# Antibody Fv variants against an Orn/Lys/Arg decarboxylase

The target is the Orn/Lys/Arg decarboxylase major region from Methylocaldum marinum, possibly a single domain of it.

Target sequence: MEDRKRTTEARILSHFPEVRTKVLASPEFAAWLSSLTALDVDGETLYLRGGDMLRDKDQVIFEWARQHGLLTDAAISRAMKAEDE

Starting Fv, numbered sequentially along each chain: VH: QVQLQESGPGLVKPSETLSLTCTVSGGSISSGKYYWGWIRQPPGKGLEWIGSIHYSGSTYYNPSLKSRVTISVDTSKNQFSLKMNSMTAADTAVYYCAREGTMRLPFPGSRIPVGPIYWGQGTLVTVSS VL: QSALTQPPSVSGAPGQRVAISCTGSSASINDDSYVHWYQQLPRTAPKLLIYGTNFLRSGVPDRFSGSQSGTSASLVITGLQPEDEADYFCQSYDSSLNSLVFGTGTKVTVL

Predicted structure:
Amino acid sequence: MEDRKRTTEARILSHFPEVRTKVLASPEFAAWLSSLTALDVDGETLYLRGGDMLRDKDQVIFEWARQHGLLTDAAISRAMKAEDE
Amino acid sequence: QVQLQESGPGLVKPSETLSLTCTVSGGSISSGKYYWGWIRQPPGKGLEWIGSIHYSGSTYYNPSLKSRVTISVDTSKNQFSLKMNSMTAADTAVYYCAREGTMRLPFPGSRIPVGPIYWGQGTLVTVSS
Amino acid sequence: QSALTQPPSVSGAPGQRVAISCTGSSASINDDSYVHWYQQLPRTAPKLLIYGTNFLRSGVPDRFSGSQSGTSASLVITGLQPEDEADYFCQSYDSSLNSLVFGTGTKVTVL
Repeated sequence: MEDRKRTTEARILSHFPEVRTKVLASPEFAAWLSSLTALDVDGETLYLRGGDMLRDKDQVIFEWARQHGLLTDAAISRAMKAEDE
Repeated sequence: QVQLQESGPGLVKPSETLSLTCTVSGGSISSGKYYWGWIRQPPGKGLEWIGSIHYSGSTYYNPSLKSRVTISVDTSKNQFSLKMNSMTAADTAVYYCAREGTMRLPFPGSRIPVGPIYWGQGTLVTVSS
Repeated sequence: QSALTQPPSVSGAPGQRVAISCTGSSASINDDSYVHWYQQLPRTAPKLLIYGTNFLRSGVPDRFSGSQSGTSASLVITGLQPEDEADYFCQSYDSSLNSLVFGTGTKVTVL
């Protein structure tokens, strides 16, 4: 089965496994994540971000990584082009 | 995988108390991530939430039923239970137990139920003389 | 108390698109309250299809989708299949009642 059911963020992150590992190891990320309203369903946690739609864990990891310089716009663009081809 | 099984009598006389137990397997009732709920469905009709309990003892009840419903948890047996007093014919329904998702609210550090994830198979309870 | 309002029935031919509305109030459907959708086949327990308004449960075909706007939510089935014939219920948390509330239910008929 392809990754087409996953969010765009999850698909991009699959190109950068070391980024995911680094974010998950961060105590600052863990503290921030604990400060969010969260919905726990079926072994998955969704986080409320900005009063909008809920975000899954890969989406909040992606957001954190971008905001903290762990994932650049150039890297994102390269990963998106690779997924399309 | 978590499984839920309702047990209890299928027939209850008017004015008597219904007592149902839900046995949880493949998962722990002591998980802080979930509420445990009871839902009923009269034959051919819609779903009605009865109430939900967290293993810590925090409970939510349907306001229209609250005066006659008690939900409890027994963590040592991995079970939770429903007692409903003063049964009438209108209470004839399939009764489901369920594991429910939660919403964690950061500032009070509390959790509220958000709805069933896993359902038991249901047990028909008929109220008849 | 108040149930969420759904049309009693909708129908479509195989391959068509059907949509099921779910209308609540500002207390039951809002930016901080999310809608779940359940499918119930005859004489079986309901089964969760969609949680958090638009997240498909594992194993649910991607022809099912959900959305929410204002005090309403919608379930859409594209590419309708005969096995989709069932009752469908929406459900949310009503903050004014501190209660889970279910929709009135919609029967989907495949023609």

All structures and changes in binding described here are predictions, not measurements.

## Heavy M103F and light Y51V

This variant is predicted to bind more weakly than the starting design, which remains the lead. Originally, heavy M103 in CDR-H3 rests against target T37, while framework residue light Y51 contacts target V41 and L46 and hydrogen-bonds to E44. Valine cannot form that side-chain bond, but the variant has no reliable modelled placement, and neither mutation can be singled out.

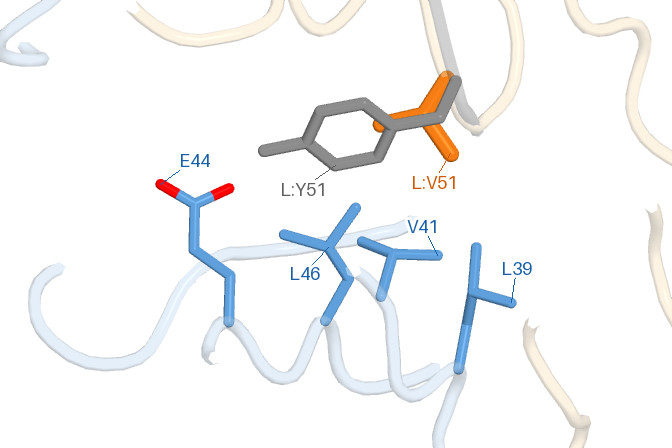
Light Y51V, with the old side chain gray, the new one orange, and target L39, V41, E44 and L46 blue. The close-ups each come from a single predicted structure, whose polar contacts are dashed; the discussion ignores those that don't recur across predictions.

## Light F55W

Tryptophan at this CDR-L2 position is predicted to bind more tightly, and the variant becomes the current lead. Phenylalanine lies against target L46 and L54, whereas tryptophan contacts R4, L46 and D56. The larger ring probably helps by extending from the hydrophobic patch to its polar rim.

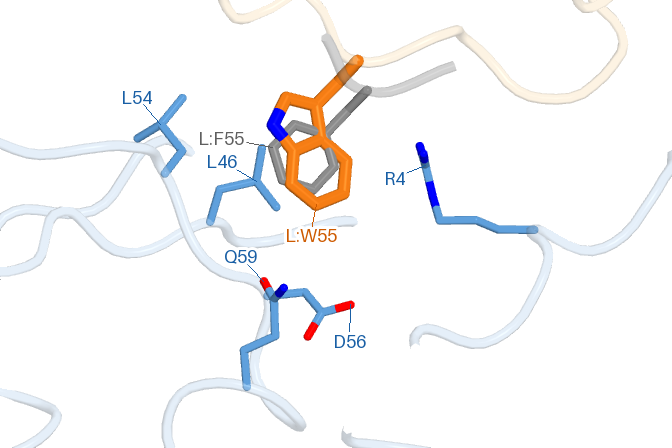
Light F55W beside target R4, L46, L54, D56 and Q59.

## Heavy R104V and heavy I117L

Together, these CDR-H3 mutations are predicted to destabilize the complex, and both are dropped. In the current lead, heavy R104 hydrogen-bonds to the backbone of target S34, L36 and A38, and heavy I117 contacts V41 and D42. The variant cannot be positioned with confidence, so the cause is unresolved.

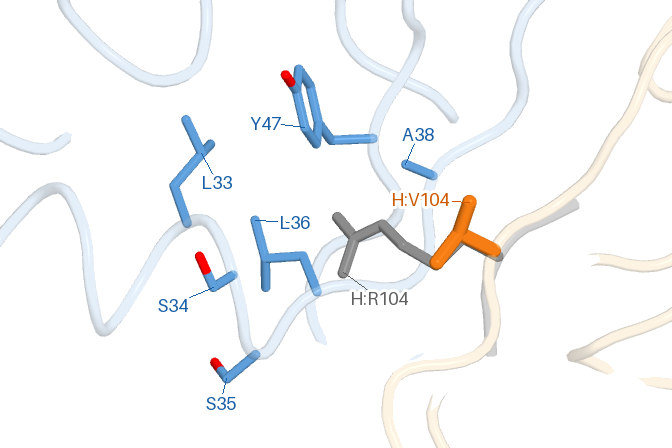
Heavy R104V near target L33 to L36, A38 and Y47.

## Heavy T102I

This CDR-H3 mutation leaves predicted binding essentially unchanged and is not kept. Both residues hydrogen-bond to target D40 through the backbone, which likely explains the tolerance. Nearby, heavy R104 gains a salt bridge to D40, while heavy Y34 loses its bond to the target G43 backbone.

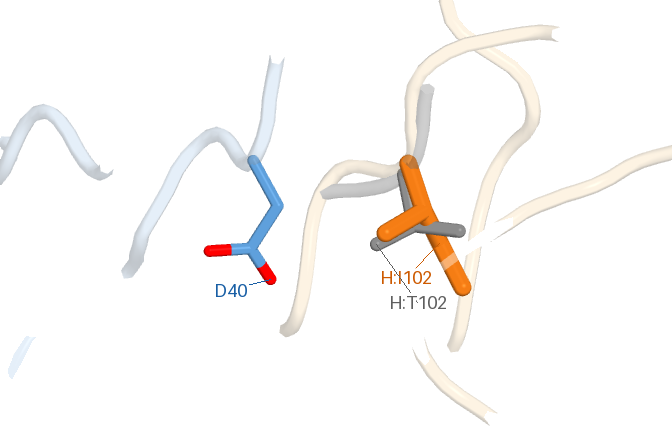
Heavy T102I next to target D40.

## Heavy G101M

Methionine here in CDR-H3 is predicted to stabilize the complex and enters the current lead. Glycine only grazes target D40 and V41, whereas methionine settles against V41, plausibly filling empty space with a flexible hydrophobic chain. Heavy R99 also gains a salt bridge to target D42, although contacts elsewhere with S35, L39 and D40 lapse.

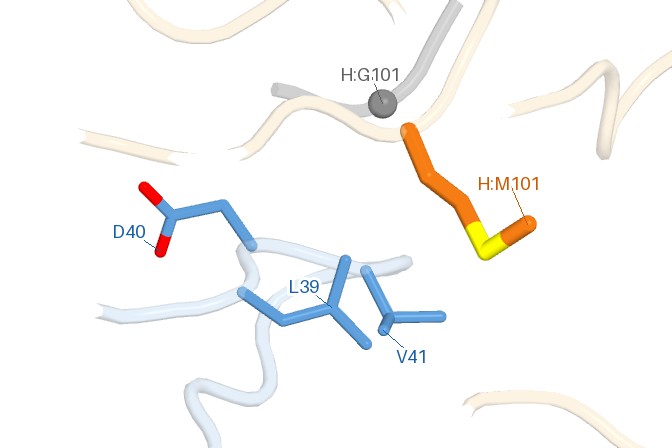
Heavy G101M with target L39, D40 and V41.

## Light L56I

The variant is predicted to bind about as well as the current lead, which stands. Either isomer at this CDR-L2 position merely brushes target R4, so the branching of the side chain probably matters little.

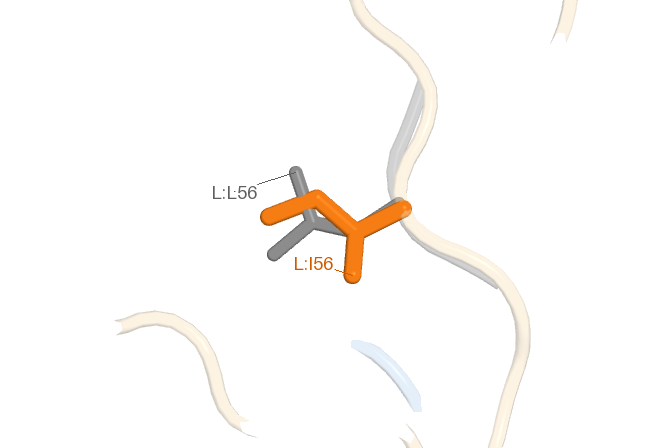
Light L56I, with no target residue close enough to be drawn.

## Light S58L

By the model, this CDR-L2 variant is about as likely to bind as the current lead, and it is set aside. Serine skims target E2, D3 and R4, and leucine skims only E2. The added bulk appears to find no foothold on this charged segment.

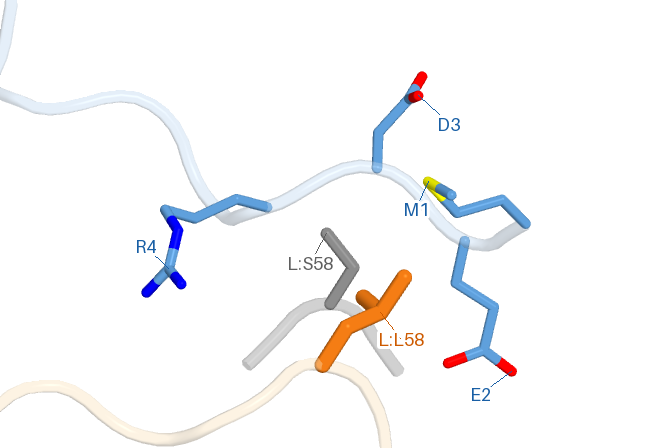
Light S58L near target M1, E2, D3 and R4.

## Heavy I117V and light N98S

The pair is predicted to bind better, and both mutations are carried forward. In CDR-H3, heavy I117 contacts target D42, while the shorter valine is only marginally in touch with V41 and D42. Light position 98, in CDR-L3, makes no lasting contact in either form. The benefit may be indirect, since heavy M101 now reaches target L39 and light R57 forms a salt bridge with D42, but it cannot be assigned to either mutation.

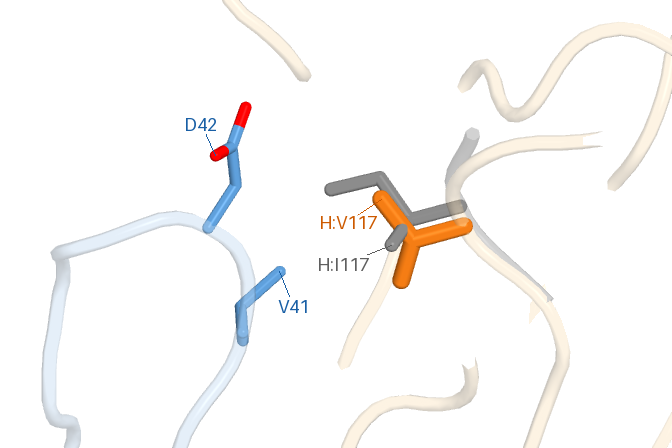
Heavy I117V beside target V41 and D42.

## Heavy M101Y

Tyrosine at this CDR-H3 position is predicted to bind far more weakly, so methionine stays. Heavy M101 fits against target L39 and V41, and its replacement leaves the model without a dependable arrangement of the complex. A site that accommodates a flexible chain may be too confined for a rigid ring with a polar tip.

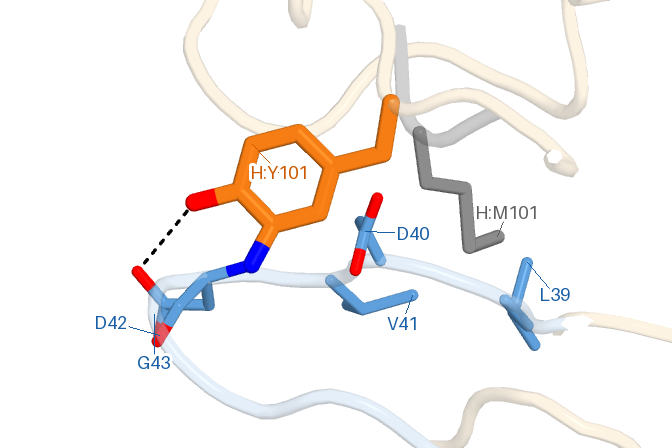
Heavy M101Y alongside target L39 to G43.

## Light Y34F

This CDR-L1 variant is more likely to bind, by the model, and becomes the current lead. Tyrosine contacts target L54, while phenylalanine also reaches L48 and D52. Removing the hydroxyl presumably lets the ring sit more comfortably against the leucines.

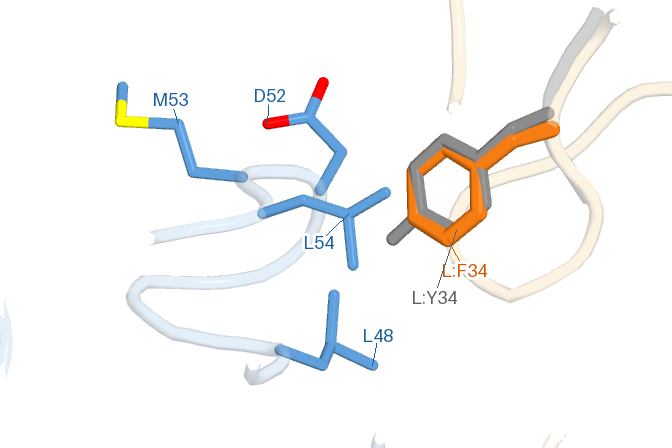
Light Y34F with target L48, D52, M53 and L54.

## Heavy T102Y and light R57G

Predicted binding holds roughly steady, and neither mutation is adopted. Heavy Y102 keeps the backbone bond to target D40 and adds another hydrogen bond and close contact with it. In CDR-L2, glycine forfeits the salt bridge from light R57 to target D42, and heavy R104 also loses bonds to the L33 and L36 backbone. Gains and losses may cancel.

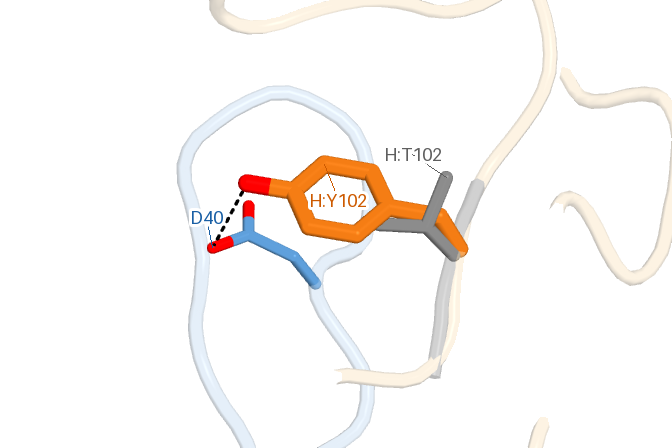
Heavy T102Y next to target D40.

## Light D32L and light S58A

This combination is predicted to bind more tightly and is taken into the current lead. Light position 32, in CDR-L1, stays at the fringe of target L48 with either residue. Light S58 has no persistent contact at this stage, whereas alanine nestles against target E2, D3 and R4. Light W55 adds contacts with target T7 and Q59, and light D62 forms a salt bridge with K5. A small side chain may let the target's N-terminus approach, though the two mutations are not separated.

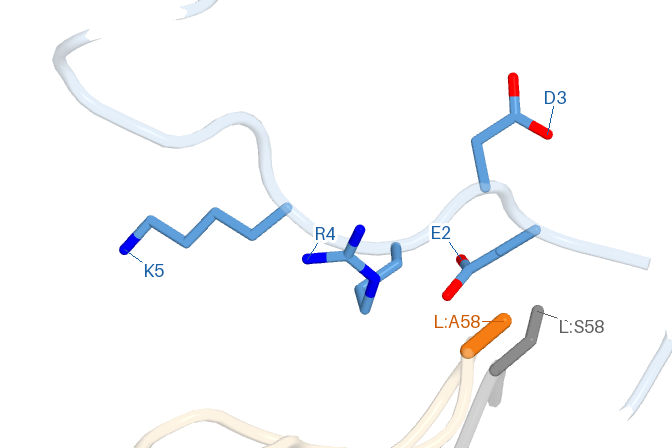
Light S58A near target E2, D3, R4 and K5.

## Light W55M

Methionine at this CDR-L2 position is predicted to bind worse, and tryptophan is retained. Light W55 now spans target R4, T7, L46, L54, R55, D56 and Q59 and hydrogen-bonds to the L54 backbone. Methionine keeps only L46, and the salt bridge from light D62 to target K5 disappears. The broad ring seems to support the surrounding interface.

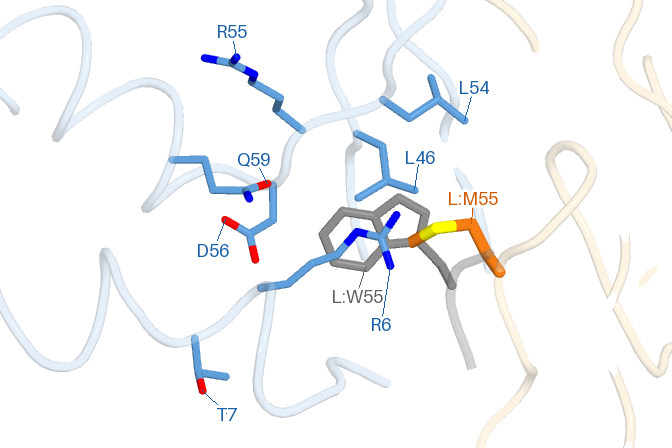
Light W55M among target T7, L46, L54, R55, D56 and Q59.

## Light G52L

The mutation is predicted to destabilize the complex and is discarded. Glycine in CDR-L2 scarcely meets target L39 and L54, and leucine contacts both. However, heavy M101 loses target L39, light F34 loses L48 and light D31 loses D52, suggesting that the new bulk displaces its neighbours.

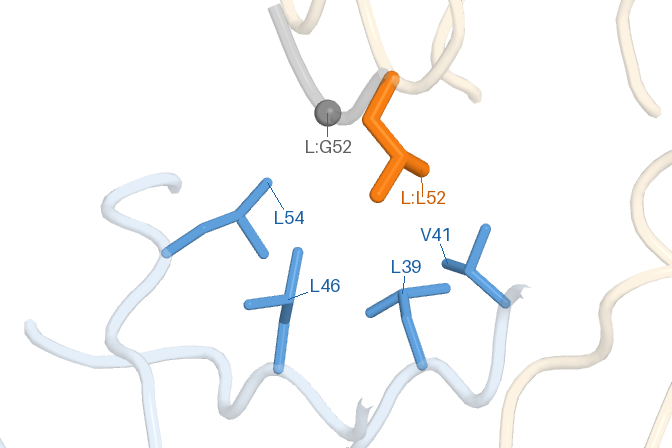
Light G52L with target L39, V41, L46 and L54.

## Heavy Y34I

Little changes in predicted binding with this CDR-H1 mutation, and the current lead stands. Tyrosine contacts target V41 and hydrogen-bonds to the G43 backbone, while isoleucine makes no sustained contact. Those interactions therefore appear dispensable.

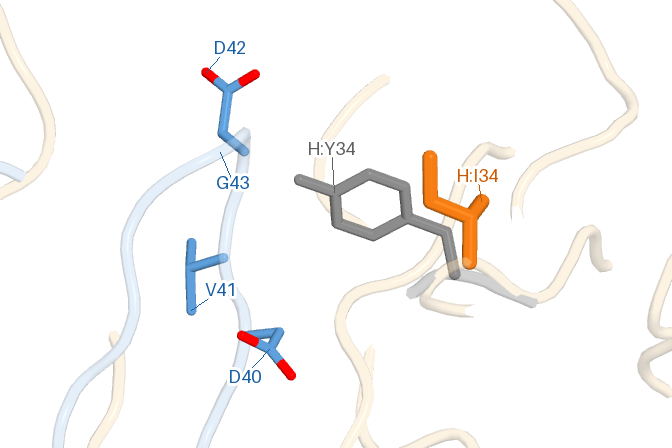
Heavy Y34I near target D40, V41, D42 and G43.

## Heavy R99K

Lysine at this CDR-H3 position is predicted to bind comparably, and arginine is kept. Both form a salt bridge with target D42, so either positive side chain seems adequate.

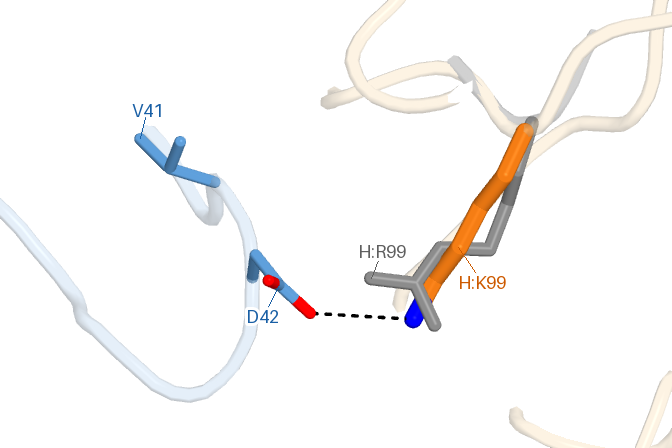
Heavy R99K beside target V41 and D42.

## Light F34Y and light W55K

By the model, this variant is less likely to bind, and the current lead is unchanged. Restoring tyrosine in CDR-L1 gives up target L48 but keeps L54. Lysine in CDR-L2 retains target L46, L54 and the backbone hydrogen bond, but loses the rest of tryptophan's footprint. Both losses agree with the earlier single mutations, although their shares are unknown.

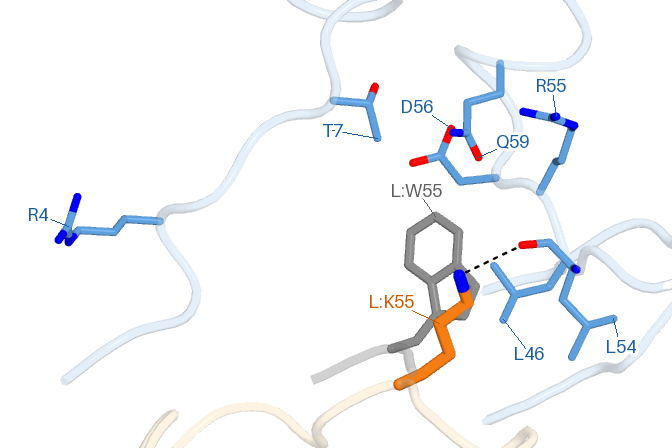
Light W55K among target R4, T7, L46, L54, D56 and Q59.

## Heavy R104Y

This CDR-H3 mutation makes no appreciable difference to predicted binding and is not kept. Tyrosine loses arginine's hydrogen bonds to the backbone of target L33, S34 and L36 but preserves the main-chain pairing with A38, which may be the more important interaction.

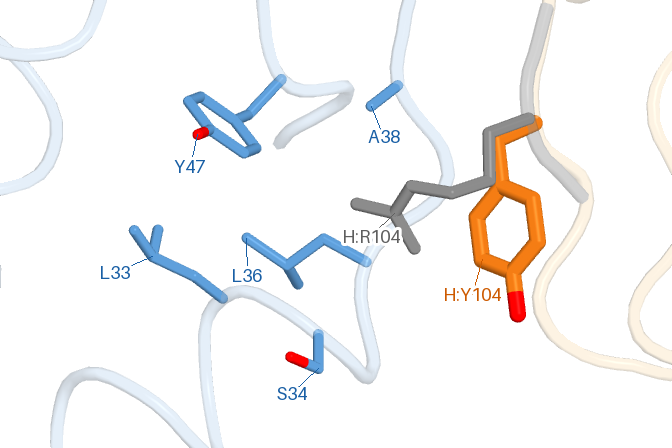
Heavy R104Y near target L33, S34, L36, A38 and Y47.

## The final design

The best design carries heavy G101M and I117V with light D32L, Y34F, F55W, S58A and N98S. It is predicted to bind far more tightly than the start, and its interface is modelled with confidence.

Final sequence: VH: QVQLQESGPGLVKPSETLSLTCTVSGGSISSGKYYWGWIRQPPGKGLEWIGSIHYSGSTYYNPSLKSRVTISVDTSKNQFSLKMNSMTAADTAVYYCAREMTMRLPFPGSRIPVGPVYWGQGTLVTVSS VL: QSALTQPPSVSGAPGQRVAISCTGSSASINDLSFVHWYQQLPRTAPKLLIYGTNWLRAGVPDRFSGSQSGTSASLVITGLQPEDEADYFCQSYDSSLSSLVFGTGTKVTVL

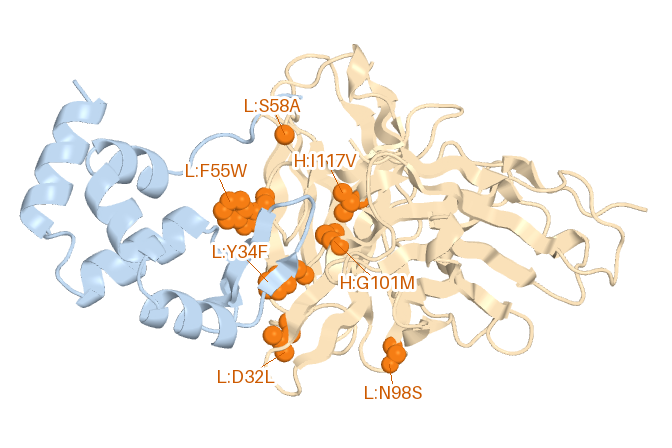
The final complex, with the target pale blue, the binder pale orange, and side chains that differ from the start as orange spheres.

## What the target wants from a binder

The predictions favor well-fitted coverage of the target's hydrophobic L39, V41, L46, L48 and L54. The clearest preferences are tryptophan at light 55, phenylalanine at light 34 and flexible methionine at heavy 101. Alanine at light 58 suits the target's N-terminus, although it arrives with a second mutation.

Heavy 102 and 104 pair with the backbone of target D40 and A38 and tolerate some very different side chains. Arginine or lysine at heavy 99 complements target D42. Heavy R111 pairs with target D40, light D62 with K5, and light Y51 with V41, E44 and L46, but none of these is mutated alone.

The predictions disfavor smaller residues at light 55, tyrosine at heavy 101 or light 34, and leucine at light 52, as well as the pairs heavy M103F with light Y51V and heavy R104V with I117L. Added bulk appears to help only where it fits without displacing its neighbours.